# Mutating an antibody Fv against COX assembly mitochondrial protein

An arginine stands in a short loop near the N-terminus of the target, a COX assembly mitochondrial protein from Cricetidae. This loop, its neighbouring helices and a distant stretch of the chain form the site addressed here by an antibody Fv. Every structure and binding effect described is computed rather than measured.

Target sequence: MALDPAEQHLRHVEKDVLIPKIMREKARERCAEQVEDFTRCCKDSGILMVVKCRKENSALKDCLTAYYNDPAFYEECKLEYLKEREEFRKTGVPTKKRLQKLPTSM

Starting Fv: VH: EVQLQQSGGELAKPGASVKMSCKSSGYNFAAYDIHWAKQAAGAGLEWIGYIFPDIDYTAYNAAFKGKATLAADKSSSTAYMAAAALTSEDSAVYYCARENNGGLLYWGQGTTLTVSS VL: DVLMTQAPLTLPVSLGDQASISCRSSQALEDSDGTTLLEWYLQKPGQSPALLIYKASNRASGVPDRFSGSGSGTDFTLKISRVEAEDLGVYYCFQTYSKPPTFGGGTKLEIK

Folding the sequences together gives this model.
């Protein structure tokens, strides 16, 4: 699928909402090991997780932040979004399930 | 052919509400933003807000928060703007427009709202 | 809000003249990829606005090549190389870089 430079224009909703959602989902996938380590520690520690899981939390935070700050990762997510947008614009088949299927962390 | 057809002119009393429509055809309605703008008689254009129908995302100019409400009905390919607590300052032509790749390429014909006692 | 200031407010011309319309923004309009998010619209009497220029210098489809947009940072210009009767109306600049998007106050192009 070839993307014209004009077709790569991003609207405010895309910059502020849609691409960041994809970035969060993809970063958690890339950091799956750190997610698993933190989750396991939290399960084992119960209410004490705030104290006992500091290393696991820091490792997860560092992994995610490295991806959020990586321009190559941003471009990967942007291109994935633009491919989904082009398909949606052509076919009318909603991509809402894929964009709304991410595990939302608040 | 992309077309935006707006509802007919409205005459309202102060304090009333109005809901105007912008019916789209010739493209996938849900996949593009619909912008709204106001132009009072003899005045310039003022941006109100937009809606992205796919996810019902709205953004508003702070000047119109509480005054205007944007909505979309994907099944009828129609965007709506409602305005409440009308005053004579709300008298204007209201336009809808679809964003393209970096511009508002397609415009409706405008809906004239007149608020008078 | 980004203030968009147009000059002149009224531009009287003779048909065939070159016309130049200025738009100045209260802050730079360049996105992180270097794209300038500045548009020009013409509203002819009794009509809806029509897109002329997007991204500061790109002509919209069907716009004659006598229209050209230029500028960067905070200073932007629309030029019409030979004014024709169909070019008369009000010209607006519009920025979409900062929220909310804002229009300039307009420049009325009219016959001397």
């Amino acid at each position: 699928m070839a993307l014209d430079p004009a077709e790569q224009h991003l609207r405010h909703v895309e910059k502020d909402v849609l691409i960041p959602k994809i970035m969060r989902e993809k970063a958690r996938e890339r950091c799956a090991e750190q997610v698993e380590d933190f989750t396991r520690c939290c399960k084992d520690s119960g209410i004490l997780m705030v104290v006992k899981c500091r290393k696991e939390n820091s490792a997860l935070k560092d992994c995610l932040t490295a991806y959020y700050n990586d321009p190559a990762f941003y471009e990967e997510c942007k291109l994935e979004y633009l491919k989904e947008r082009e398909e949606f614009r052509k076919t009318g088949v909603p991509t809402k399930k894929r964009l709304q299927k991410l595990p939302t962390s608040m | 052919e992309v077309q935006l057809q707006q509802s007919g002119g409205e005459l309202a009393k102060p304090g009333a509400s109005v809901k105007m429509s912008c019916k789209s055809s010739g493209y996938n309605f849900a996949a593009y933003d619909i912008h709204w703008a106001k132009q009072a008689a003899g005045a310039g254009l003022e941006w109100i807000g937009y809606i992205f129908p796919d996810i019902d995302y709205t953004a508003y100019n702070a000047a119109f928060k509480g005054k205007a409400t944007l909505a979309a009905d994907k099944s009828s390919s129609t965007a709506y703007m409602a305005a409440a607590a009308l005053t004579s300052e709300d008298s204007a032509v209201y336009y809808c427009a679809r964003e393209n790749n970096g511009g508002l390429l397609y415009w409706g014909q405008g809906t004239t709202l007149t608020v008078s006692s | 809000d980004v203030l968009m200031t147009q000059a002149p407010l009224t531009l009287p011309v003779s048909l065939g003249d070159q016309a130049s319309i200025s738009c100045r923004s209260s802050q730079a309009l360049e996105d992180s990829d270097g794209t300038t998010l500045l548009e020009w619209y013409l509203q002819k009497p009794g009509q809806s606005p029509a897109l002329l220029i997007y991204k500061a210098s790109n002509r919209a489809s069907g716009v004659p090549d006598r229209f050209s947009g230029s500028g960067s940072g905070t200073d932007f210009t629309l030029k019409i190389s030979r004014v024709e009767a169909e070019d008369l109306g009000v010209y607006y600049c519009f920025q979409t870089y900062s929220k909310p998007p804002t229009f300039g106050g307009g420049t009325k192009l009219e016959i001397k």

Numbering is sequential along each chain, and residues without a heavy-chain or light-chain label belong to the target. Each step modifies the current lead, the best design so far.

## Heavy-chain Y50N, F52Y and N101I

With heavy-chain Y50N, F52Y and N101I, predicted binding deteriorates, and the starting design stays. Originally, heavy-chain Y50 and F52 cover V13, the tyrosine also hydrogen-bonding to its backbone, while heavy-chain N101 bonds to the backbone of A6. The variant cannot be placed reliably, so contacts offer no explanation.

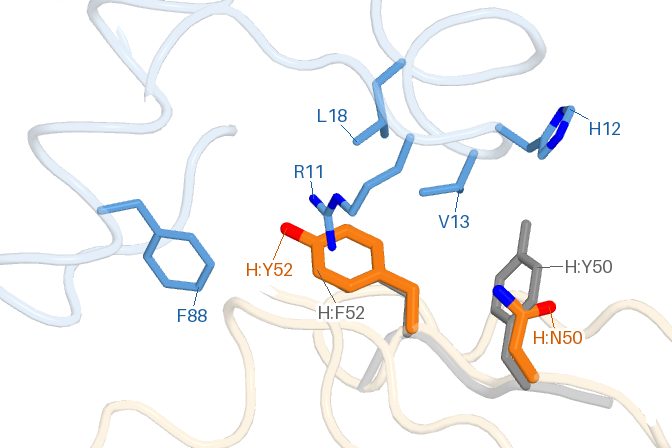
Heavy-chain F52Y and Y50N near V13 and L18, with old side chains gray, new ones orange and target residues blue. The close-ups each come from a single predicted structure, whose polar contacts are dashed; a bond that most other predictions lack is treated as absent in the text.

## Heavy-chain N28T

The heavy-chain N28T variant is predicted to outperform the current lead and replaces it. In CDR-H1, asparagine offers a hydrogen bond to the F88 backbone. Threonine bonds to the R89 backbone instead and rests against F88, R89 and G92, while the heavy-chain A31 backbone gains a bond to R89. A compact, branched side chain seems to suit this helix end.

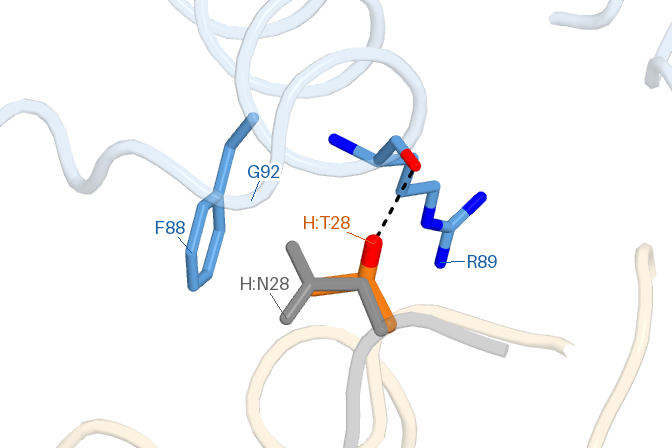
Heavy-chain N28T beside F88, R89 and G92.

## Heavy-chain D33V, D54S and Y57F

Carrying heavy-chain D33V, D54S and Y57F, the Fv is expected to bind much less readily, and all three are dropped. Serine still meets F88, and phenylalanine still covers V13 and V17. Valine touches R11 but cannot keep aspartate's salt bridge, a plausible cause of the decline, although heavy-chain A31 also loses its bond to R89.

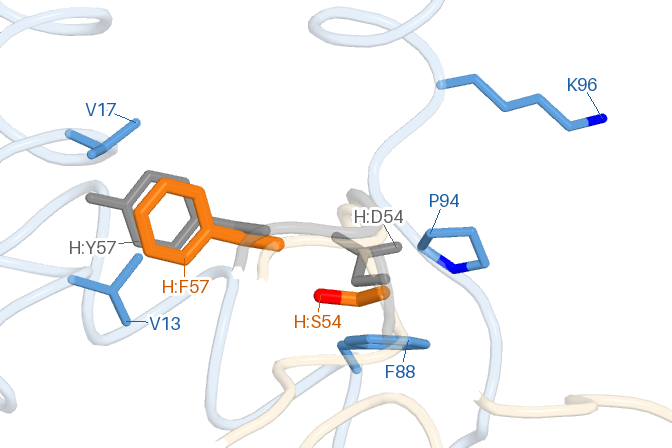
Heavy-chain Y57F and D54S with V13, V17 and F88.

## Heavy-chain A31L with light-chain D31N and Y97E

Heavy-chain A31L with light-chain D31N and Y97E sharply weakens predicted binding, leaving the lead unchanged. Leucine adds bulk where alanine lies against F88 and R89, asparagine removes the charge paired with K15, and glutamate replaces a tyrosine grazing H12. No dependable pose emerges, so crowding and lost charge pairing remain conjectures.

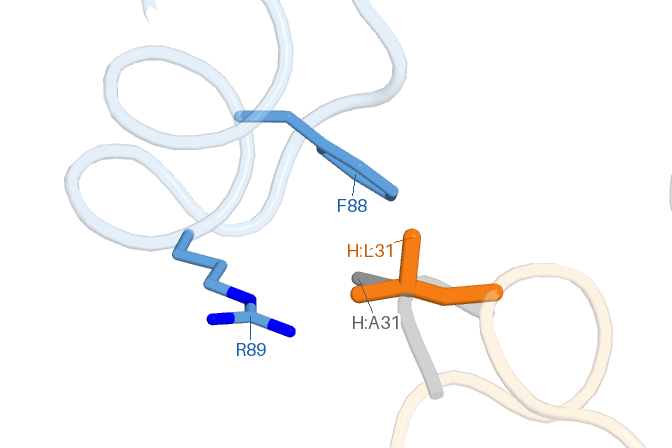
Heavy-chain A31L beside F88 and R89.

## Heavy-chain Y50H and E99L with light-chain T96R

The variant with heavy-chain Y50H and E99L and light-chain T96R performs worse than the current lead in prediction and is discarded. The pose changes. Histidine loses tyrosine's hold on V13, and leucine meets T91 and G92, whereas glutamate lay against R11. Arginine trades threonine's backbone bond to H12 for bonds to R89 and K90, placing like charges close together. The original pose may depend on the anchors removed.

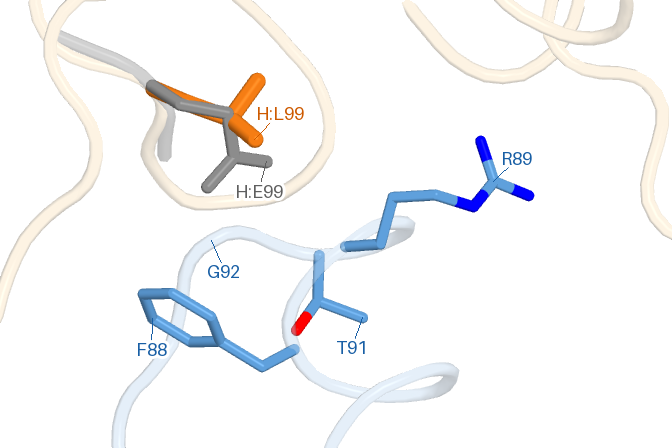
Heavy-chain E99L near T91 and G92, with the old binder laid onto the new pose.

## Heavy-chain F52Y

With heavy-chain F52Y alone, predicted binding holds steady, and the lead is retained. Either CDR-H2 ring lies against R11, V13 and L18, so the hydroxyl appears tolerated but idle. This suggests that the other mutations contribute to the decline in the first step.

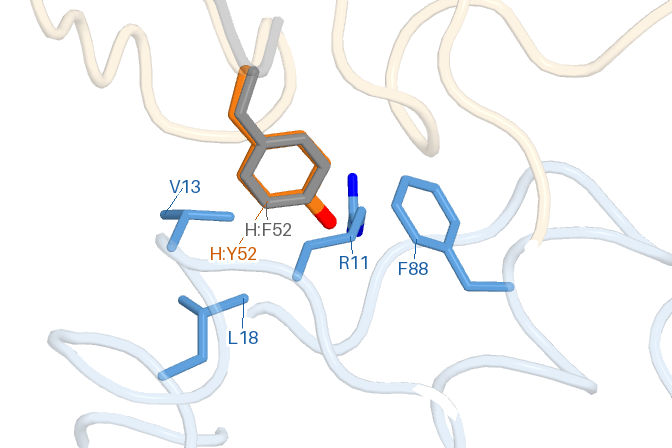
Heavy-chain F52Y among R11, V13 and L18.

## Heavy-chain T28V and F52Y with light-chain K55Q

Given heavy-chain T28V and F52Y and light-chain K55Q, the Fv is expected to bind more readily and becomes the current lead. Valine keeps threonine's shape and its contact with R89 and G92, without the hydrogen bond. Tyrosine covers V13 and L18, while glutamine only brushes H9, where lysine rested. Meanwhile, heavy-chain N101 in CDR-H3 gains contact with R11 and bonds to E14 and the H9 backbone. This network may explain the gain, though no single mutation can be credited.

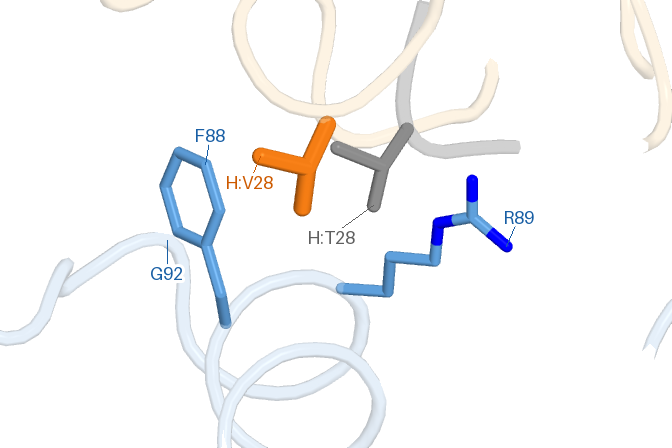
Heavy-chain T28V with F88, R89 and G92.

## Light-chain Q55K, T96H and K99R

Light-chain Q55K, T96H and K99R improve predicted binding and are carried forward. The restored lysine only skims A6 and H9. In CDR-L3, histidine preserves the backbone bond to H12, and arginine preserves both the H12 contact and the D16 salt bridge. The additions come from neighbours: light-chain Y97 bonds to H12 through its backbone, and light-chain P101 settles against it. The loop apparently encloses H12 more closely.

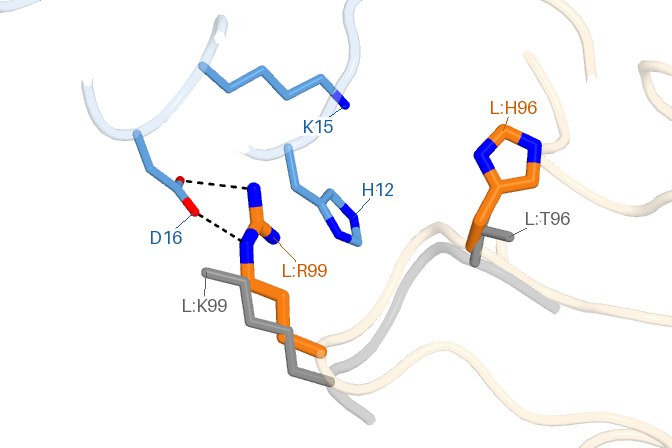
Light-chain K99R and T96H near H12 and D16.

## Heavy-chain N101D and G102P with light-chain H96T

Combining heavy-chain N101D and G102P with light-chain H96T gives a variant modelled to perform below the current lead, which stays. Asparagine hydrogen-bonds to H9, R11, E14 and R89. Aspartate forms salt bridges with R11, R85 and R89 but sits near the like-charged E14, so a neutral amide may suit these mixed charges better. Proline adds an H9 contact that glycine lacks. Threonine keeps its backbone bond to H12, but light-chain Y97 loses its own, another possible cost.

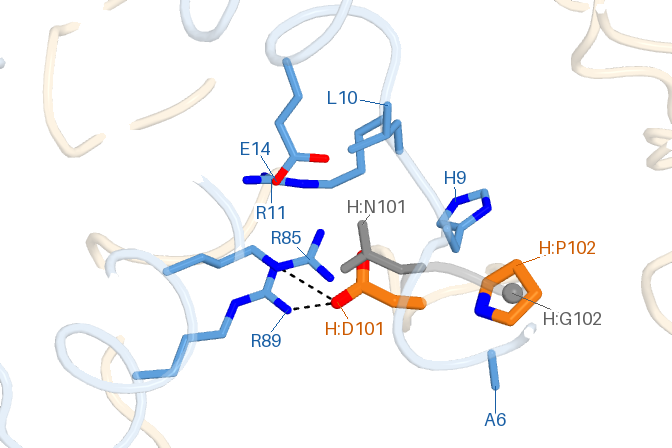
Heavy-chain N101D and G102P near H9, R11, E14, R85 and R89.

## Heavy-chain Y57F and N101M with light-chain D33T

With heavy-chain Y57F and N101M and light-chain D33T, the Fv is expected to bind far less readily, and the set is dropped. Phenylalanine keeps the V13 and V17 contacts, and light-chain position 33 stays disengaged. Methionine, merely grazing E7 and H9, abandons asparagine's hydrogen bonds. That loss probably matters, as may the broken salt bridge between light-chain D31 and K15.

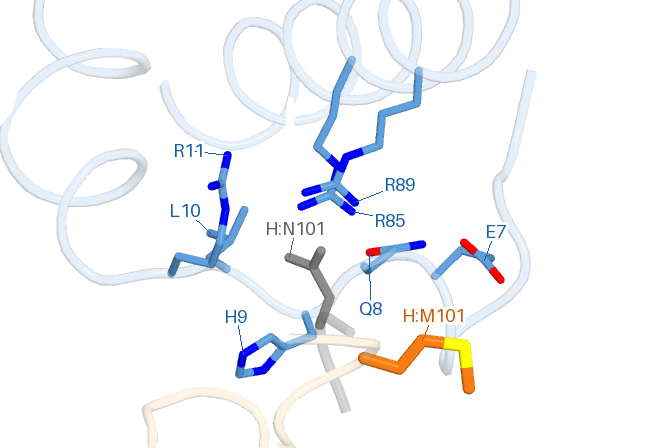
Heavy-chain N101M near E7, H9 and R11.

## Heavy-chain V28Q and D33E with light-chain S61E

Predicted binding deteriorates greatly with heavy-chain V28Q and D33E and light-chain S61E, so the lead stands. Glutamine reaches further than valine, bonding to the K90 and G92 backbones, and light-chain position 61 remains out of contact. Heavy-chain E33 keeps aspartate's charge but loses the R11 salt bridge, which passes to heavy-chain E99. Heavy-chain N101 also loses its H9 bond and its packing against R11. The longer side chains may disturb the fit despite their new contacts.

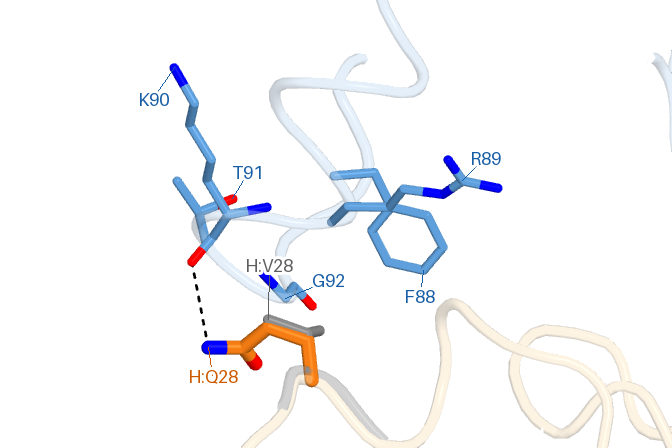
Heavy-chain V28Q along the stretch from F88 to G92.

## Heavy-chain D33N and N101F with light-chain K55H

The variant bearing heavy-chain D33N and N101F and light-chain K55H falls far below the current lead in prediction and is set aside. Heavy-chain N33 offers R11 a hydrogen bond in place of a salt bridge. Phenylalanine lies against A6, E7, R85 and R89 without asparagine's bonds, and histidine leans on A6. Light-chain contacts with H12 also recede. Added packing seems a poor substitute for polar pairing here.

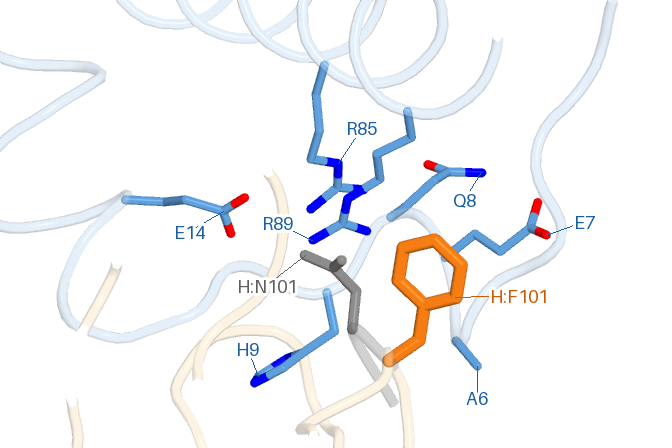
Heavy-chain N101F among A6, E7, R85 and R89.

## Heavy-chain V28Y and N101V with light-chain K55R

Heavy-chain V28Y and N101V with light-chain K55R leave the Fv binding much less readily in the model, and none is kept. Tyrosine gives up R89 for K90 and T91, retaining G92. The new valine and arginine each rest on A6. Losing the heavy-chain N101 hydrogen bonds is again a likely cost, though the bulky tyrosine may contribute.

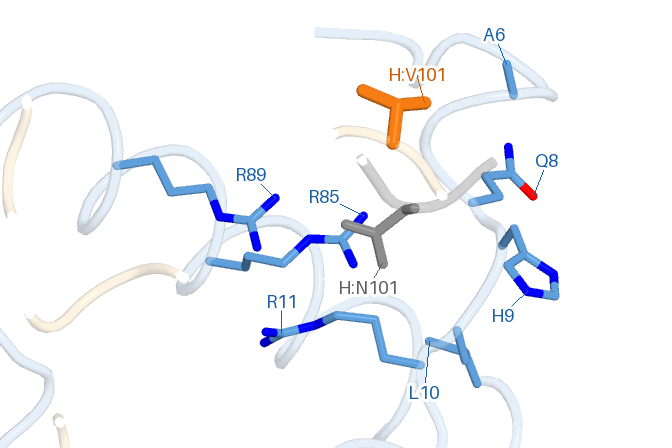
Heavy-chain N101V near A6, H9 and R11.

## Heavy-chain A30W and Y52L with light-chain K55V

With heavy-chain A30W and Y52L and light-chain K55V, predicted binding drops steeply, and the lead remains. Tryptophan covers F88 and P94, where alanine only brushes F88. Leucine keeps V13 but loses L18, and valine makes no lasting contact. Heavy-chain A31 and N101 lose their respective bonds to R89 and H9, suggesting that redistributed bulk unsettles the surrounding loops.

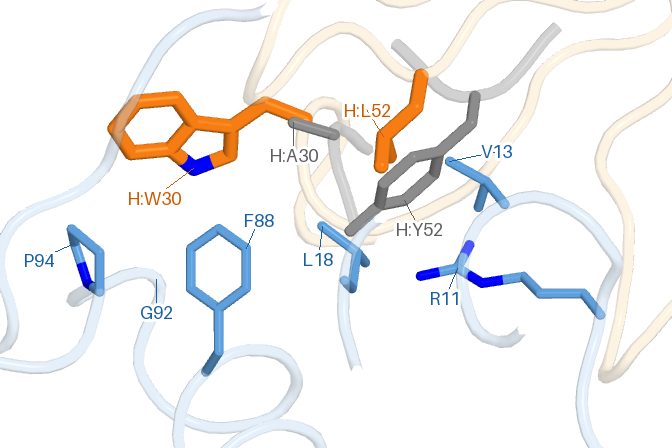
Heavy-chain Y52L and A30W with V13, L18, F88 and P94.

## Heavy-chain D54E with light-chain H96T and R99K

The variant with heavy-chain D54E and light-chain H96T and R99K is predicted to trail the current lead and is not adopted. Glutamate extends from F88 to P94, while the reverted light-chain residues keep their H12 and D16 contacts. Further away, heavy-chain A31 and N101 again lose their bonds to R89 and H9. A subtle shift could be responsible, but its source is unresolved.

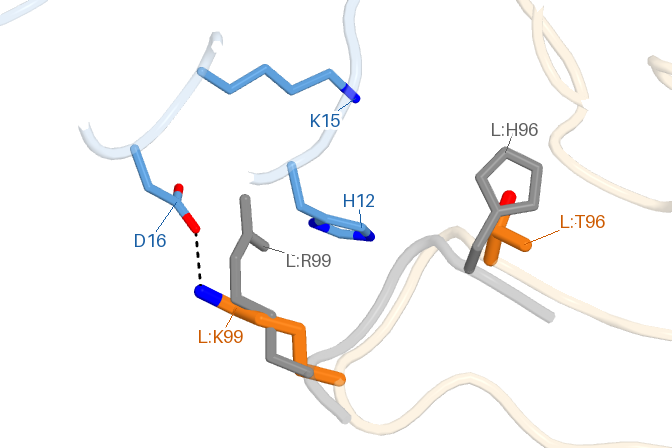
Light-chain R99K and H96T near H12 and D16.

## What the target asks of a binder

The best design comes from the eighth step and carries heavy-chain N28V and F52Y with light-chain T96H and K99R. Its predicted binding is far better than the starting design's, with moderate confidence in the interface.

Final Fv: VH: EVQLQQSGGELAKPGASVKMSCKSSGYVFAAYDIHWAKQAAGAGLEWIGYIYPDIDYTAYNAAFKGKATLAADKSSSTAYMAAAALTSEDSAVYYCARENNGGLLYWGQGTTLTVSS VL: DVLMTQAPLTLPVSLGDQASISCRSSQALEDSDGTTLLEWYLQKPGQSPALLIYKASNRASGVPDRFSGSGSGTDFTLKISRVEAEDLGVYYCFQHYSRPPTFGGGTKLEIK

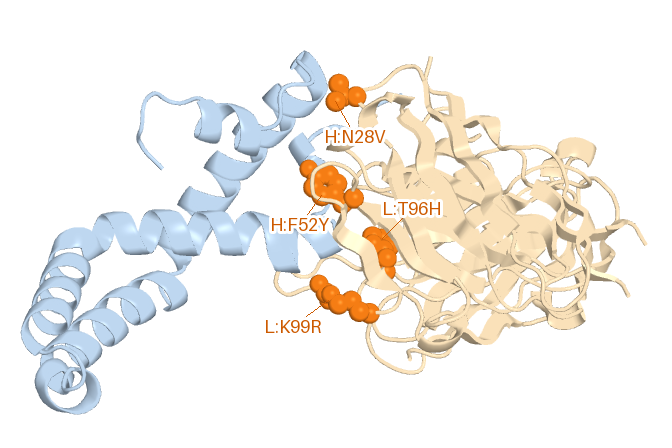
The final complex, with the target pale blue, the binder pale orange and side chains that differ from the start as orange spheres.

Around R11, the predictions favor a short acid at heavy-chain 33 and a neutral amide at heavy-chain 101 that also reaches H9, E14 and R89. Every variant replacing either fares worse, although always alongside other mutations.

The hydrophobic face of V13, V17 and L18 appears to suit aromatic rings at heavy-chain 50, 52 and 57. Near F88, R89 and G92, the models favor threonine or valine at heavy-chain 28 and alanine at heavy-chain 31. The light chain supplies charge partners, D31 for K15 and a basic residue at 99 for D16, with light-chain H96 and R99 the preferred pair around H12.

The predictions discourage bulk in CDR-H1, hydrophobic or acidic replacements for heavy-chain N101, and new peripheral contacts gained at the expense of the polar network around R11.